The target is a flavin reductase family protein from Actinomycetota.

Target sequence: MVTADAQAPHSADGWPPPWEPVPLREPNGTGRRTLRDAMARFATGITVLTTGGECHHGMTANAFSSVSLEPPMVLCCVARSAAMHEAIMSARSFAVSVLGADQERLARYFADRGRPRGIAQFEGVGWTPGPHTGAPLLVGALAWLECALAEVYHGGDHSIFLGEVLEARCSSNQQALLFFGGGYHQVMSGGR

Starting nanobody, numbered sequentially along its chain: QVQLQESGGGLVQAGGSLRLSCAASGSIGPIKEMTWYRQAPGKQREWVATMMSKGTIYYASSVEGRFTLSRDNAKNTVYLQMNSLKPEDTAVYYCNLKARRKFYWGQGTQVTVSS

Structure prediction before any mutation:
């Protein structure tokens, strides 16, 4: 590895290089992606957040977490500039579809800023309206949650939406779509 | 039975201002959220602004900078100050309050902005 056109910053056997701290923000406060690079090392699942009612919208998100079992709560983080932010505020609810390994196309679609607006986003997408929220639940997902908006917190350029889970369902599909290193990956099937 | 009453609507010229009020007739307990929606004829209902329980206020992009949501705790009243009004702001405006786990709606007040 050392004697070839090695990719920065890997060692020859893939072990991490010596740790050296890097500031999260450059002195001028612009342009650096150190936090983004560090978070890319944190593997996540992938969700699509959706809203229904009078303002249909969907957006791919991996800034999602369980919060509480009793009462059942989750959170998602949404940029204040994203159309999903206003959509959630308007609907005061949202749904979550946890994407399966074969749904990378949907993940890319609902992250694409050029996608149609409103209900037209869901033309050609398999979905059914959630009974509590009216929000699209995406066909083929691993799991679905419907949430009432419980609280909103400031998080710099994002808001943290705390949702009380109204209903959760799981499918028999257990092969997850993963996000790691800035790309999509799949969980390898068991029994291999 | 708790009822909400909106008031302060009316006819105004473009560029003008109106202040909408929303008052509860009776005890609903501590108000956790207060929201304004609007609906023009033949259009979908549009979210305008929300004040969350901790006092943080969010505005729809179409009204940010022109509208201001506030409350008067002594009067248990919520206000929407609407400045620099445009013909596109013409709608019936609805107040929605969340207290405990219940939502309360008003009957709406008409705002008409003439060009």
């Amino acid at each position: 590895m050392v004697t070839a056109d090695a990719q920065a910053p890997h060692s020859a056997d893939g072990w991490p290089p010596p740790w050296e701290p890097v500031p999260l923000r450059e002195p001028n406060g612009t342009g650096r992606r150190t936090l983004r690079d560090a978070m890319a090392r944190f593997a996540t699942g992938i969700t699509v957040l959706t809203t229904g009612g009078e303002c249909h919208h969907g957006m791919t998100a991996n800034a999602f977490s369980s919060v509480s079992l009793e009462p059942p709560m989750v959170l998602c983080c949404v940029a204040r500039s994203a159309a999903m932010h206003e959509a959630i505020m308007s609907a005061r609810s949202f749904a979550v579809s946890v994407l399966g390994a074969d749904q990378e196309r949907l993940a890319r679609y609902f992250a694409d800023r050029g996608r149609p607006r409103g209900i037209a986003q869901f033309e050609g997408v398999g979905w059914t309206p959630g009974p509590h929220t009216g929000a699209p639940l995406l066909v083929g997902a691993l799991a679905w949650l419907e949430c009432a908006l419980a609280e909103v917190y400031h998080g710099g350029d994002h808001s943290i939406f705390l949702g009380e889970v109204l209903e959760a369902r799981c499918s028999s599909n257990q092969q997850a779509l993963l996000f790691f290193g800035g790309g999509y990956h799949q969980v390898m099937s068991g029994g291999r | 039975q708790v009822q909400l009453q909106e008031s302060g609507g009316g006819l105004v010229q473009a560029g003008g201002s109106l202040r909408l009020s929303c008052a509860a007739s009776g005890s609903i307990g501590p108000i956790k959220e207060m929201t304004w929606y609007r609906q023009a004829p033949g259009k979908q209902r549009e979210w305008v602004a929300t004040m969350m329980s901790k006092g943080t206020i969010y505005y729809a992009s179409s009204v940010e900078g022109r509208f201001t949501l506030s409350r008067d705790n002594a009067k248990n009243t919520v206000y929407l100050q609407m400045n620099s009004l445009k013909p596109e702001d013409t709608a019936v405006y609805y107040c929605n309050l969340k207290a405990r786990r219940k939502f309360y709606w008003g009957q709406g007040t008409q705002v008409t902005v003439s060009s």

All structures and changes in binding described here come from computation, not from experiment.

## Variant 1: R101->Y

With the starting nanobody as the reference, the CDR3 replacement R101->Y sharply reduced predicted binding. R101 had made no lasting contact with the target, and the tyrosine variant could not be placed reliably, so the contacts did not explain the loss. The replacement traded a flexible positive side chain for a neutral ring, and either charge or loop shape may have mattered. The reference was kept.

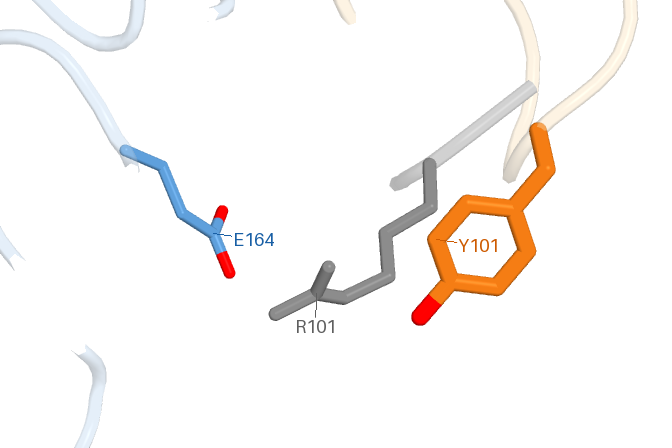
R101->Y is shown with target E164, with the old side chain in gray, the new one in orange and the target's residues in blue. Each close-up shows one of several predicted models, with close polar atoms joined by dashes; some don't hold up in repeat predictions, and the text doesn't count them.

## Variant 2: E33->R/N96->R

Pairing E33->R in CDR1 with N96->R in CDR3 made predicted affinity decrease steeply. In the reference, E33 had only grazed target R92, L149 and A150, while N96 had hydrogen-bonded to R92. The variant had no dependable binding pose. Two long, positive side chains beside a target arginine could plausibly repel and crowd it, although the share of each replacement was unknown. Both were discarded.

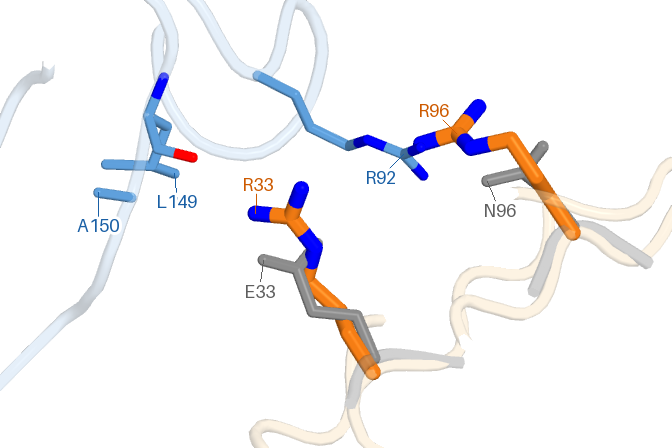
E33->R/N96->R is overlaid on the earlier design's pose, with target R92, L149 and A150.

## Variant 3: T35->E

T35->E, in CDR1, ranked far below the reference. The threonine had formed a hydrogen bond with R92, which lies in a target loop, and with glutamate the model settled on no clear arrangement. An acid near an arginine looks attractive on paper, but a salt bridge needs suitable distance and room. Glutamate may have been too long for a site that a short, neutral side chain already served. T35 stayed.

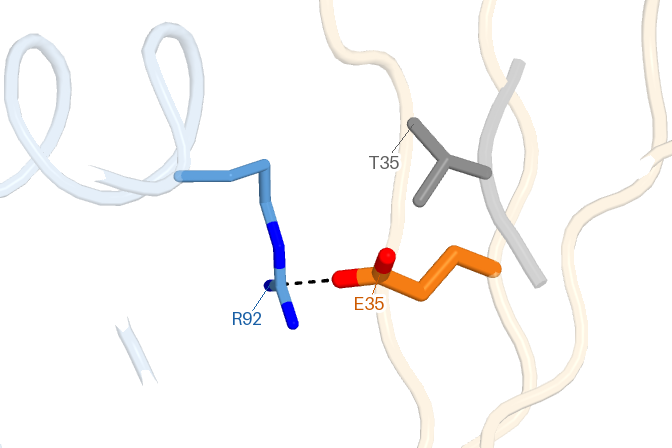
T35->E is shown with target R92.

## Variant 4: F103->Y

Computed binding went down with F103->Y in CDR3. The phenylalanine had rested against target R92, a favorable type of pairing because an aromatic face can accommodate arginine's flat, charged end. Tyrosine kept the ring and added only a hydroxyl, yet its complex was uncertain. The extra polar group may have lacked space or a partner, and the replacement was dropped.

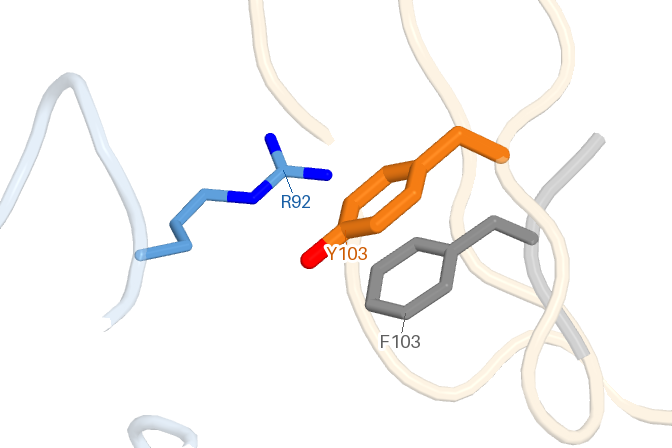
F103->Y is shown beside target R92.

## Variant 5: R101->H/F103->M

The CDR3 combination R101->H/F103->M was expected to hurt binding badly. The nanobody's R101 had no persistent partner, whereas F103 had lain against target R92, and no trustworthy pose emerged once both were replaced. Methionine is hydrophobic but has no flat ring, and histidine is shorter than arginine and mostly uncharged. Either difference could have contributed, and neither replacement was retained.

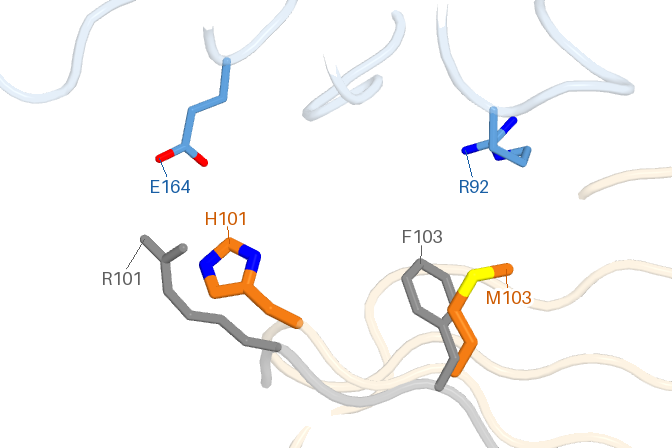
R101->H/F103->M is shown with target R92 and E164.

## Variant 6: R101->L/F103->W

Predicted binding was also greatly reduced by R101->L/F103->W. The variant could not be docked with certainty, leaving no evidence that tryptophan reproduced the contact of F103 with target R92. Its larger ring may have fitted poorly. However, the variant also removed the nanobody's R101, whose replacement alone had been costly in variant 1, so tryptophan could not be judged separately. The reference stood.

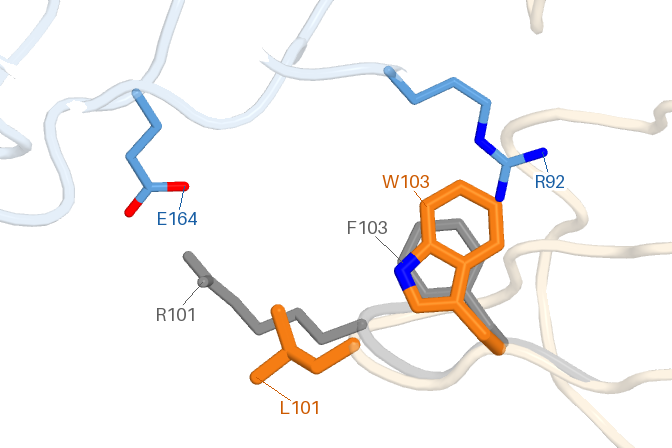
R101->L/F103->W is overlaid on the earlier design's pose, with target R92 and E164.

## Variant 7: F103->D

On its own, F103->D ranked lower than the reference. Aspartate offered target R92 an opposite charge in place of an aromatic surface, but no reliable complex resulted. Together with the other replacements at nanobody position 103, this suggested that the size and nonpolar face of phenylalanine suited the site better than added polarity. F103 remained.

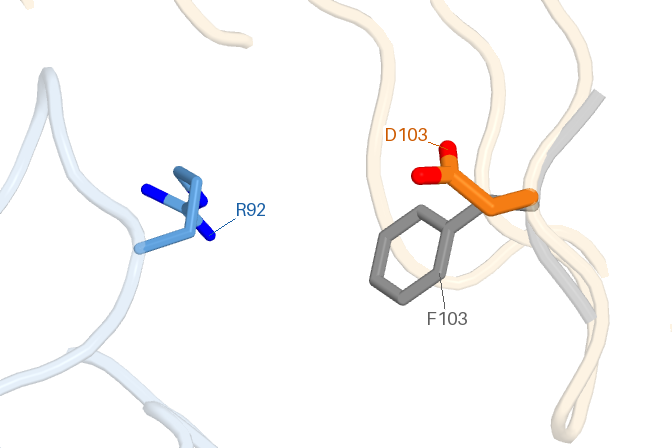
F103->D is shown next to target R92.

## Variant 8: N96->S

Predicted affinity decreased with N96->S in CDR3. The asparagine had hydrogen-bonded to target R92, while the serine variant's position on the target was unresolved. Serine can also accept a hydrogen bond, but it is shorter and may not have reached. The site seemed to depend on where the polar group was held, and N96 was kept.

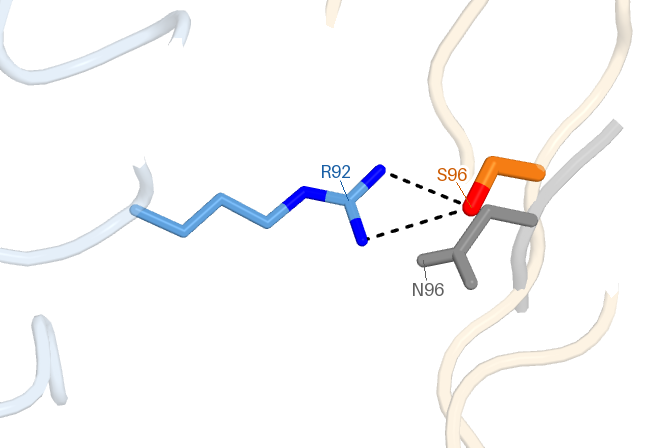
N96->S is shown with target R92.

## Variant 9: T50->V

The CDR2 replacement T50->V sent computed binding far down. T50 had sat against M89 on a target helix, and valine, which has nearly the same shape, might seem a natural partner for methionine. Yet the variant had no well-defined pose. The old contact did not explain this, although the threonine hydroxyl may have helped organize the nanobody's own surface. Valine was not adopted.

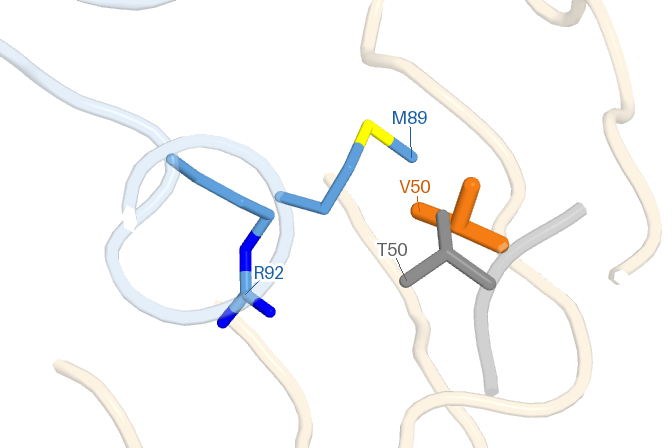
T50->V is shown with target M89 and R92.

## Variant 10: S53->R/K54->Y

Replacing two CDR2 neighbors, S53->R/K54->Y, strongly reduced predicted binding. S53 had hydrogen-bonded to target E151, and K54 had leaned on Y153 in the same target strand. In principle, arginine could pair with the glutamate and tyrosine could stack with the ring, but the model gave no credible pose to support either idea. The added bulk may have disturbed the loop, with neither replacement identifiable as the cause. The starting design remained the reference.

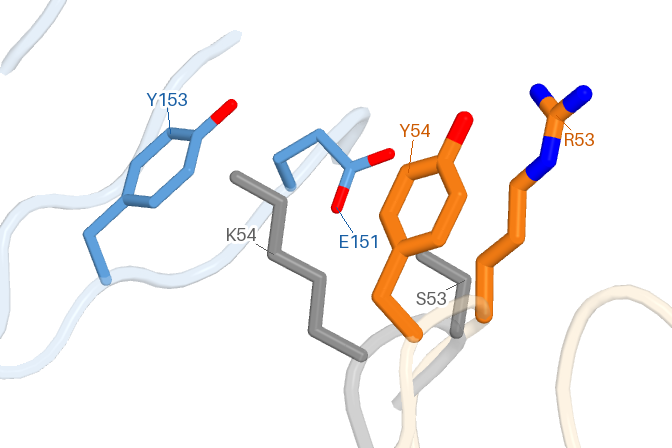
S53->R/K54->Y is shown with target E151 and Y153.

## Variant 11: Y58->F

Y58->F, also in CDR2, produced a large increase in predicted affinity. The tyrosine had nestled between target H85 and M89 on the helix and V152 and H154 on the strand, and phenylalanine touched the same residues. The gain therefore did not come from new partners. A likely reason was that this partly hydrophobic patch preferred a nonpolar ring, since burying a hydroxyl without a hydrogen bond costs energy. This variant became the reference.

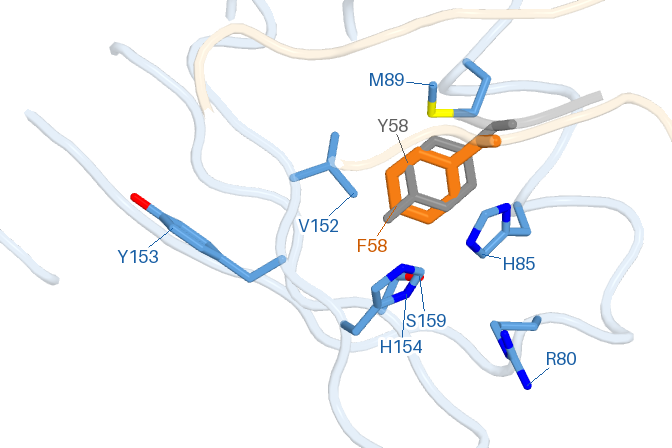
Y58->F is shown among target R80, H85, M89, V152, Y153, H154 and S159.

## Variant 12: M52->L

Added to the F58 reference, M52->L in CDR2 ranked much lower. Methionine had contacted both target E151 and V152, whereas leucine retained only V152, and the nanobody shifted on the target. Its F58 reached target R80, but hydrogen bonds were lost from T35 to target R92, from framework Y37 to the backbone of target S90, and from the backbone of framework R45 to target E54.

The shift also brought like charges together, placing the nanobody's E33 near target E151 and its K98 near target R92. Branched leucine probably could not follow the strand's surface as flexible methionine did, and the misfit appeared to spread across the interface. M52 was kept.

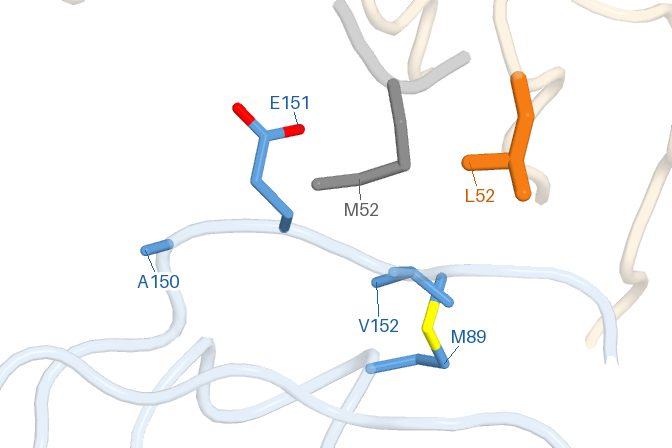
M52->L is shown with target M89, A150, E151 and V152.

## Variant 13: T56->N/K98->R

Predicted binding improved with T56->N/K98->R, in CDR2 and CDR3 respectively. T56 had rested on target H154. Asparagine preserved that contact and added a hydrogen bond to the backbone of target V152, the kind of strand interaction that an amide suits well. At nanobody position 98, neither lysine nor arginine held a stable contact.

Elsewhere, the backbone of nanobody I57 gained a hydrogen bond to target H154, and R101 formed a salt bridge with target E164, while F58 lost touch with target H85. Closer pairing of CDR2 with the strand was a plausible explanation, but the two replacements were never tested apart. Both were carried into the new reference.

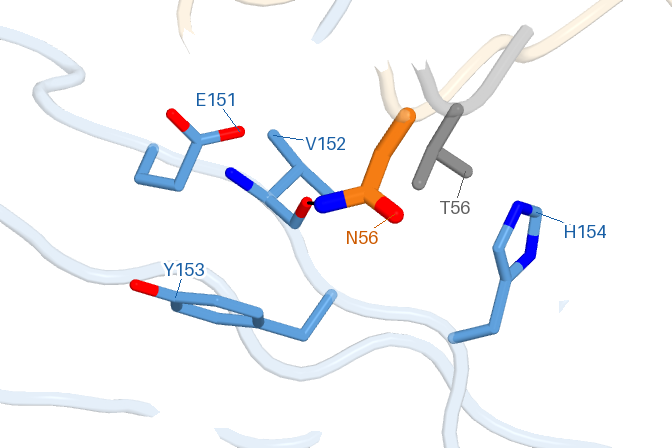
T56->N is shown with target E151, V152, Y153 and H154.

## Variant 14: F58->H/N96->Q

F58->H/N96->Q, spanning CDR2 and CDR3, caused a steep fall in computed binding. In the reference, F58 had lain against target M89, V152, Y153 and H154, and N96 had hydrogen-bonded to target R92. The variant's pose was too uncertain for new contacts to be assigned. Histidine made the ring polar again, and glutamine held the amide one carbon farther out. Both changes ran against the preferences inferred earlier, though their effects could not be separated. The reference was retained.

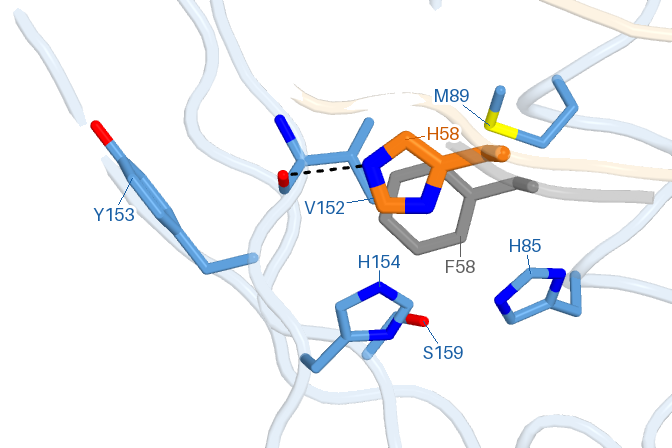
F58->H is shown with target H85, M89, V152, Y153, H154 and S159.

## Variant 15: E33->D

With E33->D in CDR1, predicted affinity increased. The glutamate had merely brushed target R92 and L149, but aspartate formed a salt bridge with R92. The shorter side chain apparently placed the same charge more usefully.

The nanobody's R98 now lay against target R92 and hydrogen-bonded to the backbone of target L149. This put two positive charges close together, which D33 may have helped offset. The hydrogen bond from nanobody S53 to target E151 was lost, but the balance was favorable and D33 was carried forward.

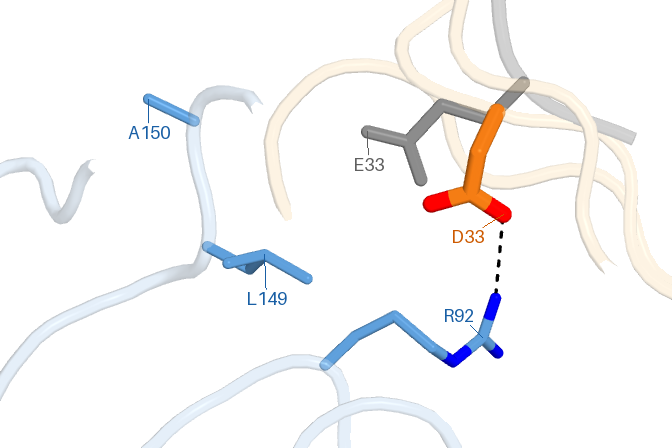
E33->D is shown with target R92, L149 and A150.

## The resulting design

The best design overall was variant 15, which carried E33->D/T56->N/Y58->F/K98->R. It ranked far above the starting nanobody, and its interface was modelled with confidence.

Final sequence: QVQLQESGGGLVQAGGSLRLSCAASGSIGPIKDMTWYRQAPGKQREWVATMMSKGNIFYASSVEGRFTLSRDNAKNTVYLQMNSLKPEDTAVYYCNLRARRKFYWGQGTQVTVSS

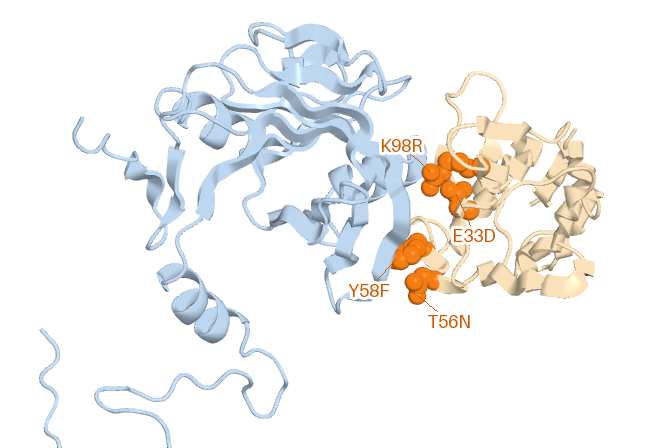
The whole final complex is shown with the target in pale blue, the nanobody in pale orange and the side chains that differ from the start as orange spheres.

## What this target wants from a binder

Around target R92, the predictions favored a closely fitted set of nanobody side chains: a short acid at 33, neutral hydrogen-bonding groups from T35, Y37 and N96, and the plain aromatic ring of F103. R98 joined them in the final model and also reached the backbone of target L149.

On the target helix, the favored design laid framework W47 over E86, M89 and S90, with its T50 against M89. Its framework S61 hydrogen-bonded to target E86, and its E64 formed a salt bridge with target R80. Along the target strand from E151 to H154, the predictions favored flexible M52, an amide at 56 supported by the I57 backbone, and a nonpolar ring at 58, the clearest single gain.

The predictions argued against polar rings at nanobody position 58, branching at 52, a long acid at 35, changes of length at 96 and the paired bulky replacements at 53 and 54. They also favored leaving T50, F103 and R101 alone, although R101 began without a lasting contact and lay against target L166 in the final model. Most rejected variants had uncertain poses, so these cautions were better supported than the explanations for them.